The target is the ATP synthase epsilon chain from Actinomycetes.

Target sequence: MPIRVAIVSPEQEVWSGDADMVVARTTDGDLGVLPGHVPLLGLLAPGGTVRVKTGGREISASVDGGFISVTHQGVSILAETAKLT

Starting minibinder sequence: SKLMQRHIINALQNILEDVKKEGYEEEVEEYYKEVEEDEEDEDIEEIIELIEDKGEKDEKRLRDIKAFLLFVKKHMGGQAKKLFNIIKKLLRQ

Backbone model:
Amino acid sequence: MPIRVAIVSPEQEVWSGDADMVVARTTDGDLGVLPGHVPLLGLLAPGGTVRVKTGGREISASVDGGFISVTHQGVSILAETAKLT
Amino acid sequence: SKLMQRHIINALQNILEDVKKEGYEEEVEEYYKEVEEDEEDEDIEEIIELIEDKGEKDEKRLRDIKAFLLFVKKHMGGQAKKLFNIIKKLLRQ
Repeated sequence: MPIRVAIVSPEQEVWSGDADMVVARTTDGDLGVLPGHVPLLGLLAPGGTVRVKTGGREISASVDGGFISVTHQGVSILAETAKLT
Repeated sequence: SKLMQRHIINALQNILEDVKKEGYEEEVEEYYKEVEEDEEDEDIEEIIELIEDKGEKDEKRLRDIKAFLLFVKKHMGGQAKKLFNIIKKLLRQ
């Protein structure tokens, strides 16, 4: 079962889609999310990246000033700045 | 923005529901009691005011969010302050 992912800034939903894995840099280190991951809130590291593995390819985004939420419904990356790289 | 507000509200409510499923349902009910007793936390009250200022009127949803923020405060310790500040910044934009 894939993970539903949304990467969002105040201006727009920068990317969304289904993923096999999400890797985010948090203030506590790198977090790897696979389907079925336990619920979690994490603080995004300043200037960190989020990598989303989807359909045999990888999307990456630069994020700053935000948090990641991991739930059964999906993964939300909510940040003051977010851009695909 | 209303886009960010919607995503924040959904994320907080979804986490709350998952936390209840992870075996914390009784503890979460205690935080609903704290909401009814009108206990004060400056950061939490400011977050609720920002959500209300953006047009959220569903009282159940507001209670859910407040109860969850109290849960976060207890379980995240010092990191809760950082999270609350980030949420406020996102809501103000």

All structures and changes in binding described here are predictions, not measurements.

## Variant 1: A11Y/I86L

In the starting design, the first reference, binder A11 only grazes target S69, T71 and L78, while binder I86 rests on target G66. This variant is predicted to bind far worse and is set aside. It yields no reliable placement on the target, so there are no new contacts to interpret, and neither mutation can be blamed alone.

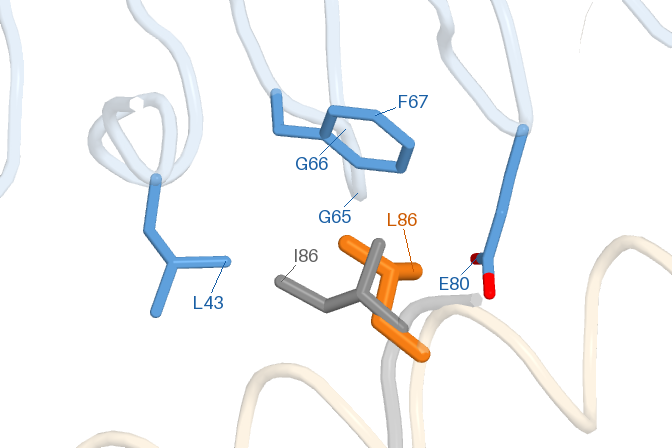
I86L is shown with the old side chain in gray, the new one in orange, and target L43, G65, G66, F67 and E80 in blue. The close-ups each come from a single predicted structure, whose polar contacts are dashed; the discussion ignores those that don't recur across predictions.

## Variant 2: V19A

Binder V19, in helix 1, makes no lasting contact with the target. The modeled complex suggests that V19A loosens binding, so valine stays. Alanine makes no lasting contact either; the smaller side chain may weaken the binder's own packing.

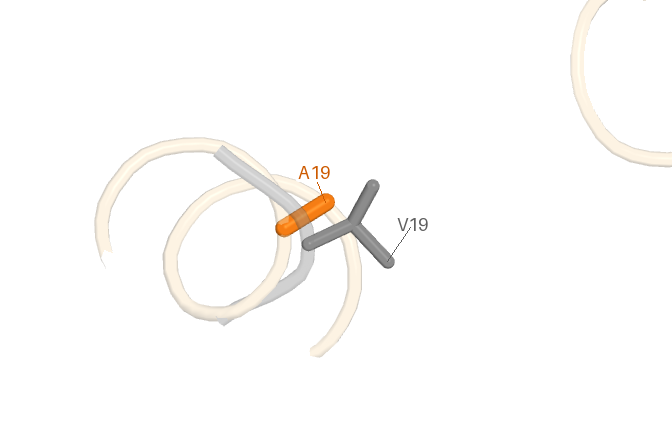
V19A is shown with no target residue near enough to draw.

## Variant 3: I15Q

Binder I15, in helix 1, lies against target L41, S69 and T71. The prediction for I15Q is greatly improved binding, and it becomes the reference. Glutamine keeps the packing on target L41 and T71 and adds hydrogen bonds to S69 and the backbone of L40 and V70. Elsewhere, binder I86 gains contact with target L43. A longer, flexible side chain without isoleucine's early branch probably fits this partly polar patch better.

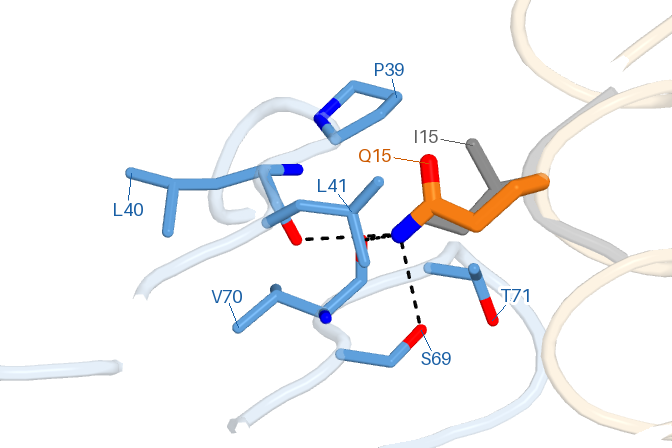
I15Q is shown among target P39, L40, L41, S69, V70 and T71.

## Variant 4: N14Y

Binder N14, in helix 1, touches target T71 and Q73. The N14Y variant is predicted to bind about as well as the reference and is not kept. Tyrosine meets the same residues, so its ring apparently finds nothing more to grip.

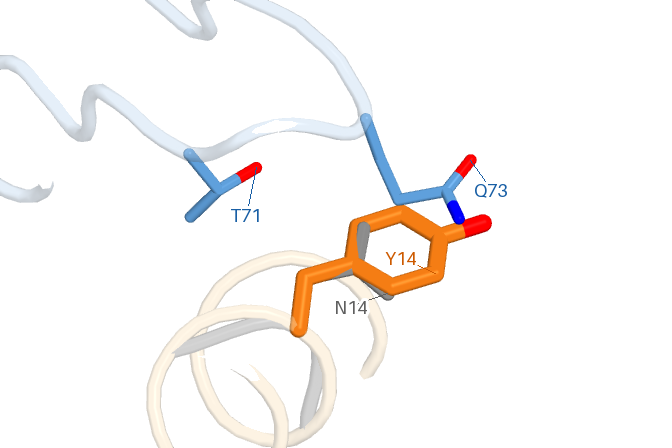
N14Y is shown beside target T71 and Q73.

## Variant 5: Q15F/E22W

Binder Q15 hydrogen-bonds to target L40, S69 and V70, and binder E22, farther along helix 1, touches target P39. Modeling suggests that Q15F/E22W loosens binding, and the reference stands.

Phenylalanine contacts target P39, L40, L41 and T71 without hydrogen bonds, and tryptophan covers target V38 and P39. Binder L12 gains target F67, but binder I86 leaves target L43 and binder K89 loses its salt bridge to target E80. The rings may be bulky enough to disturb helix 5, though their effects cannot be separated.

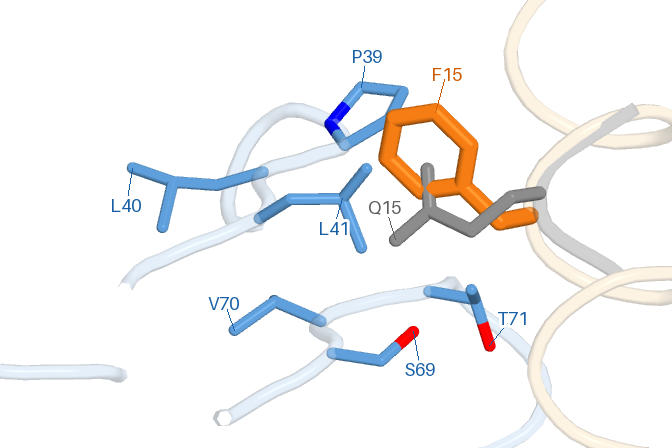
Q15F is shown among target P39, L40, L41, S69, V70 and T71.

## Variant 6: I86V

Binder I86, in helix 5, sits against target L43 and G66. Predicted binding for I86V is essentially unaltered, and isoleucine stays. Valine keeps both contacts, suggesting that isoleucine's extra carbon contributes little.

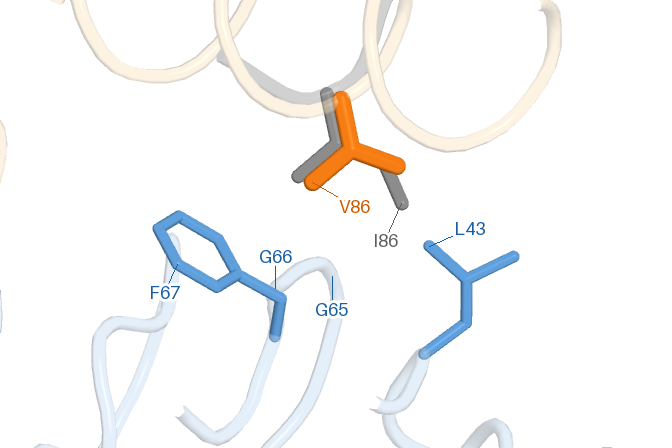
I86V is shown with target L43, G65, G66 and F67.

## Variant 7: L3E/I86L

Binder L3, early in helix 1, touches target V8 and Q12, while binder I86 touches target L43 and G66. This variant is predicted to bind worse and is dropped.

The new glutamate lies against target E13, bringing like charges together. Binder L86 leaves target L43 and lies on G65, G66, F67 and E80, while binder L83 gains target L41. Repulsion is a plausible cause, but I86L, also present in variant 1, may contribute.

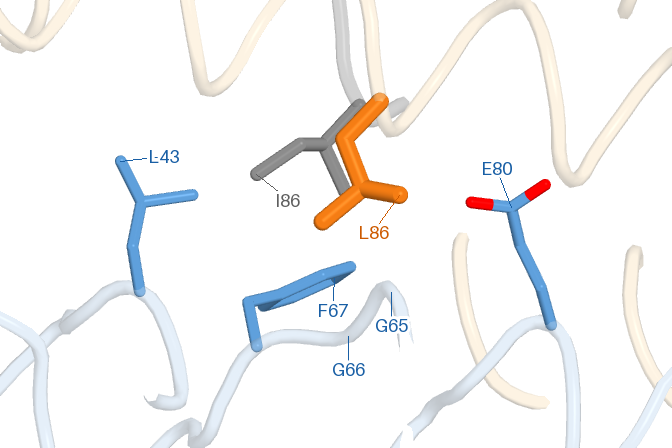
I86L is shown with target L43, G65, G66, F67 and E80.

## Variant 8: D18P/L90R

Binder D18 touches target P39, T71 and H72, hydrogen-bonding to the backbone and side chain of H72. Binder L90, in helix 5, nestles against target F67, L78, A79 and E80. The modeled complex suggests that D18P/L90R loosens binding greatly, and neither mutation is kept.

The binder shifts, and neither new residue holds a steady contact. Among other changes, binder H7 trades its hydrogen bond to target E13 for one to S76, and binder K60 reaches target D28. Proline probably distorts helix 1, and arginine brings charge to a largely hydrophobic patch; either could be responsible.

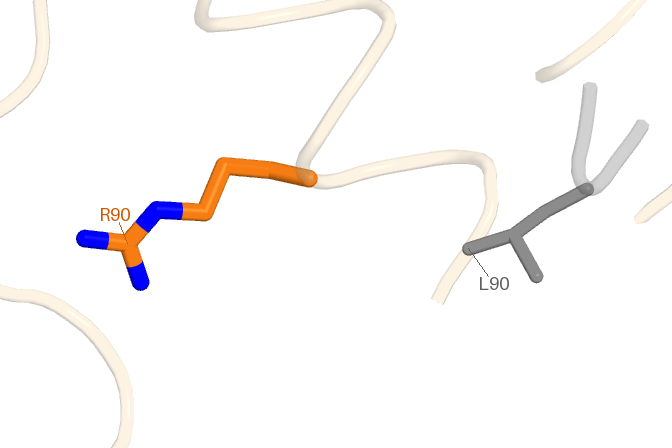
L90R is shown with the old binder overlaid on the new pose and no target residue near enough to draw.

## Variant 9: Q15Y/K82Y

Binder Q15 forms hydrogen bonds with target L40, S69 and V70, and binder K82, in helix 5, leans on target L43. The prediction for Q15Y/K82Y is impaired binding, so the reference stands. Binder Y82 still touches target L43, while Y15 contacts target P39, L40 and L41 but loses T71 and the hydrogen bonds. Binder L12 again gains target F67. The resemblance to variant 5 suggests that rings fit poorly at position 15, although neither variant isolates that change.

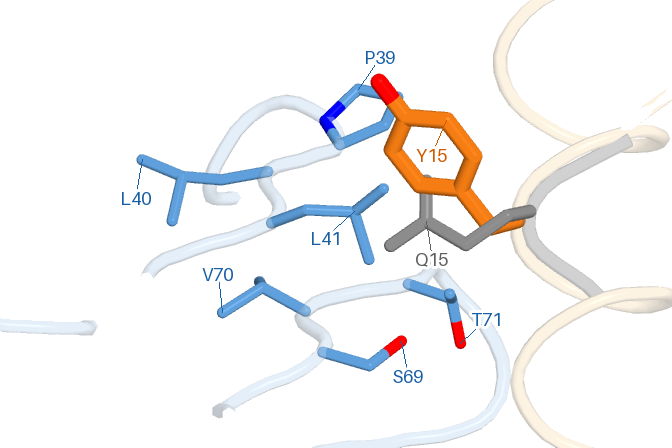
Q15Y is shown among target P39, L40, L41, S69, V70 and T71.

## Variant 10: Q15M

Besides its hydrogen bonds, binder Q15 has packing contacts with target L41 and T71. The Q15M variant is predicted to bind about the same, and glutamine stays. Methionine lies against target P39, L40, L41 and T71 with no hydrogen bonds, so packing can apparently replace them. Both residues are long, slim and flexible, which may be their shared advantage over isoleucine and the rings.

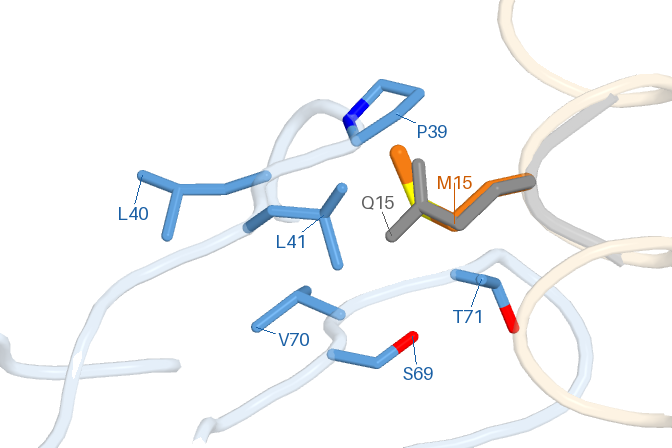
Q15M is shown among target P39, L40, L41, S69, V70 and T71.

## Variant 11: D38G/K54L

Neither binder D38, in a loop, nor K54, in helix 3, is in steady contact with the target. Modeling suggests that D38G/K54L tightens binding, and both mutations join I15Q in the reference. The new residues make no steady target contact either, so contacts do not explain the gain. Glycine might ease the loop's turn, or leucine might stabilize its helix, but neither can be credited alone.

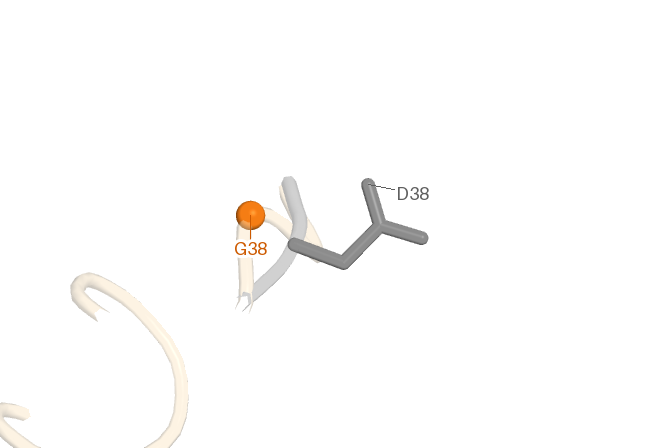
D38G is shown with no target residue near enough to draw.

## Variant 12: K2S/Q93S

Binder K2 has no lasting target contact, while the terminal Q93 touches target P10 and hydrogen-bonds to E80. Computed binding for K2S/Q93S is essentially unaltered, and the pair is not kept. Binder S2 gains no contact, and S93 retains only target P10. The terminal hydrogen bond therefore seems dispensable.

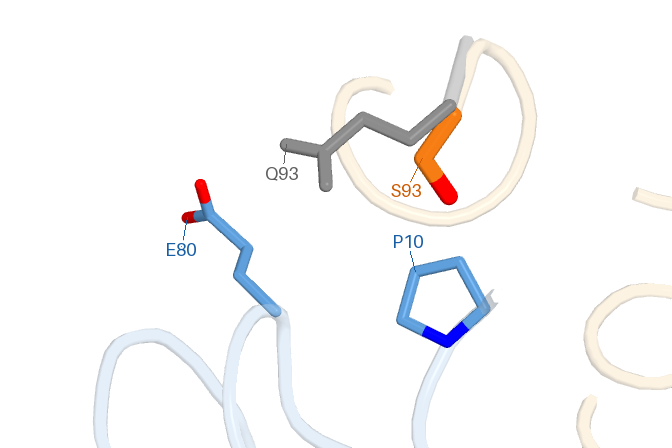
Q93S is shown beside target P10 and E80.

## Variant 13: A11K/N14K

Binder A11 brushes target S69, T71 and L78, and binder N14 rests on target T71 and Q73. This variant is predicted to bind worse and is set aside.

Binder K11 reaches target S69 and S76 and hydrogen-bonds to T71 and the backbone of G74, while binder K14 keeps only target Q73. Binder L3 and H7 pick up target E13 and S76, but binder S1, L3 and M4 lose their packing on target P10, V8 and L78, respectively. A long side chain at position 11 may displace the start of helix 1, though N14K could share the cost.

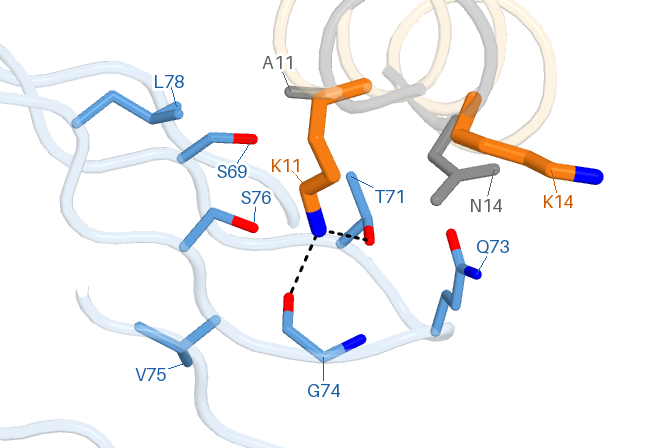
A11K/N14K is shown with target S69, T71, Q73, G74, V75, S76 and L78.

## Variant 14: L3I/D58S

Binder L3 touches target V8 and Q12, while binder D58, in a loop, has no steady partner on the target. The modeled complex suggests that L3I/D58S leaves binding about the same, and the reference stands. Isoleucine keeps target Q12 but loses V8, and serine adds no contact. Position 3 seems to tolerate a different hydrophobic shape.

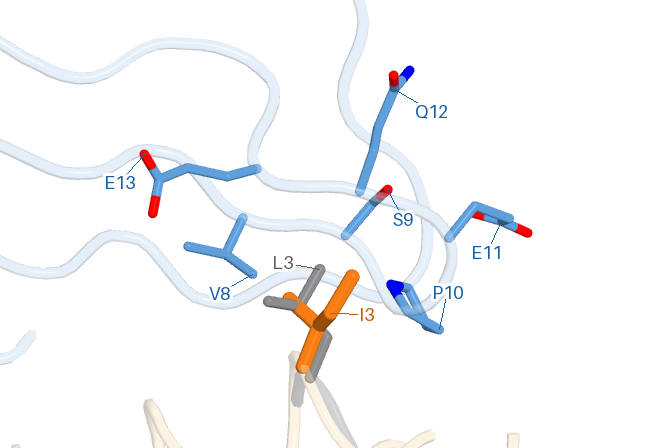
L3I is shown alongside target V8 through E13.

## Variant 15: L90V

Binder L90 sits against target F67, L78, A79 and E80. The prediction for L90V is impaired binding, so leucine stays. Valine only skims target P10, G65, L78 and E80, and binder Q93 loses its hydrogen bond to target E80. Since variant 12 tolerates losing that bond, the likelier cause is that valine is too short to fill the patch.

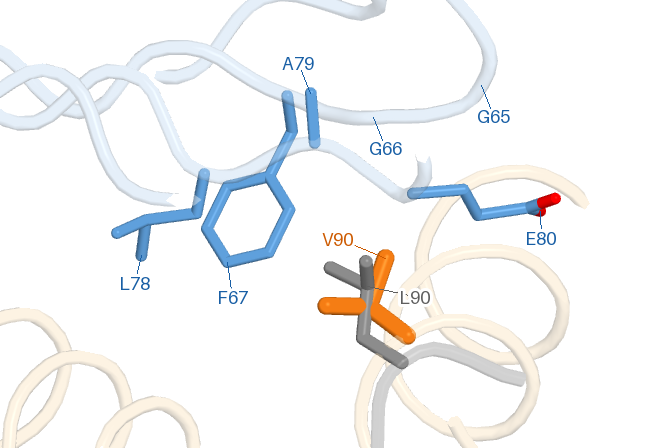
L90V is shown with target G65, G66, F67, L78, A79 and E80.

## Variant 16: N14S/L90F

Binder N14 touches target T71 and Q73, and binder L90 covers target F67, L78, A79 and E80. This variant is predicted to bind worse and is not kept.

Serine touches target T71 and hydrogen-bonds to Q73. Phenylalanine keeps leucine's partners and adds target P10 and G66. Along helix 5, binder Q79 gains target L43, binder I86 trades target L43 for F67, and binder Q93 loses its hydrogen bond. The ring may overfill the patch and nudge the helix, although N14S cannot be ruled out.

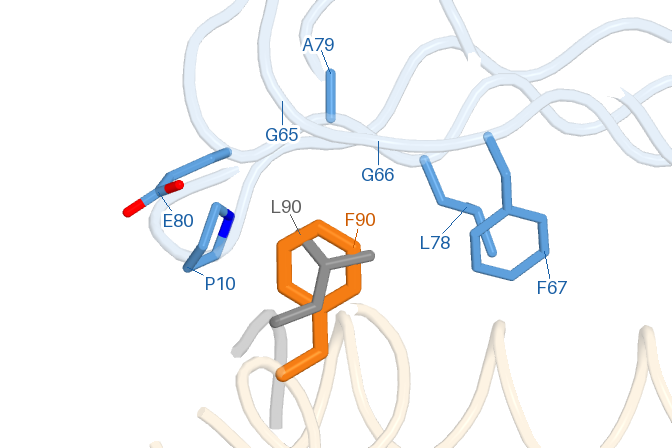
L90F is shown with target P10, G65, G66, F67, L78, A79 and E80.

## The final design and what the target favors

The best design is variant 11, which carries I15Q/D38G/K54L and is predicted to bind far better than the start, with a confidently modeled interface.

Final sequence: SKLMQRHIINALQNQLEDVKKEGYEEEVEEYYKEVEEGEEDEDIEEIIELIEDLGEKDEKRLRDIKAFLLFVKKHMGGQAKKLFNIIKKLLRQ

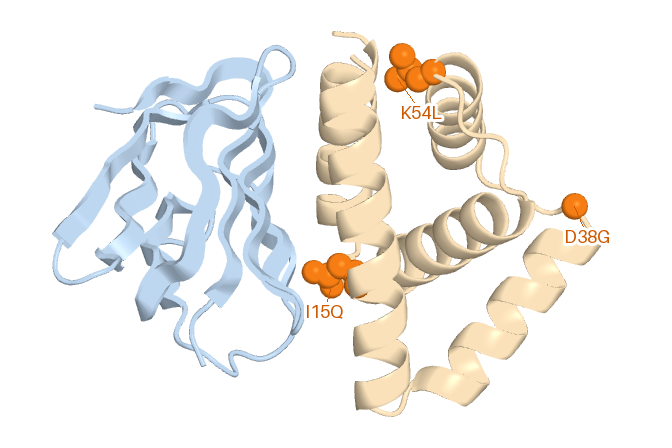
The whole final complex is shown with the target in pale blue, the binder in pale orange and the side chains that differ from the start as orange spheres.

The predictions favor a binder that lays helices 1 and 5 against the target's strands. The clearest gain is at binder position 15, where a slim, flexible side chain suits the patch around target L40, L41 and T71. Glutamine and methionine do about equally well there. At binder position 90, leucine is the best fit tried against target F67, L78 and A79.

The modeled interface also rests on binder M4 and H7 over target V8 and L78, binder L83 and I87 on target F67, binder D18 bonded to target H72, and binder K89 paired with target E80. None of these is tested alone. Binder position 86 accepts isoleucine or valine, position 3 leucine or isoleucine, and position 14 asparagine or tyrosine. Away from the target, the predictions favor keeping V19 and the G38/L54 pair.

The predictions argue directly against isoleucine at binder position 15, alanine at 19 and valine at 90. Less firmly, because the evidence comes from paired mutations, they disfavor large residues at 11, rings at 15, proline at 18, leucine at 86, arginine or phenylalanine at 90, and a negative charge at 3 beside target E13.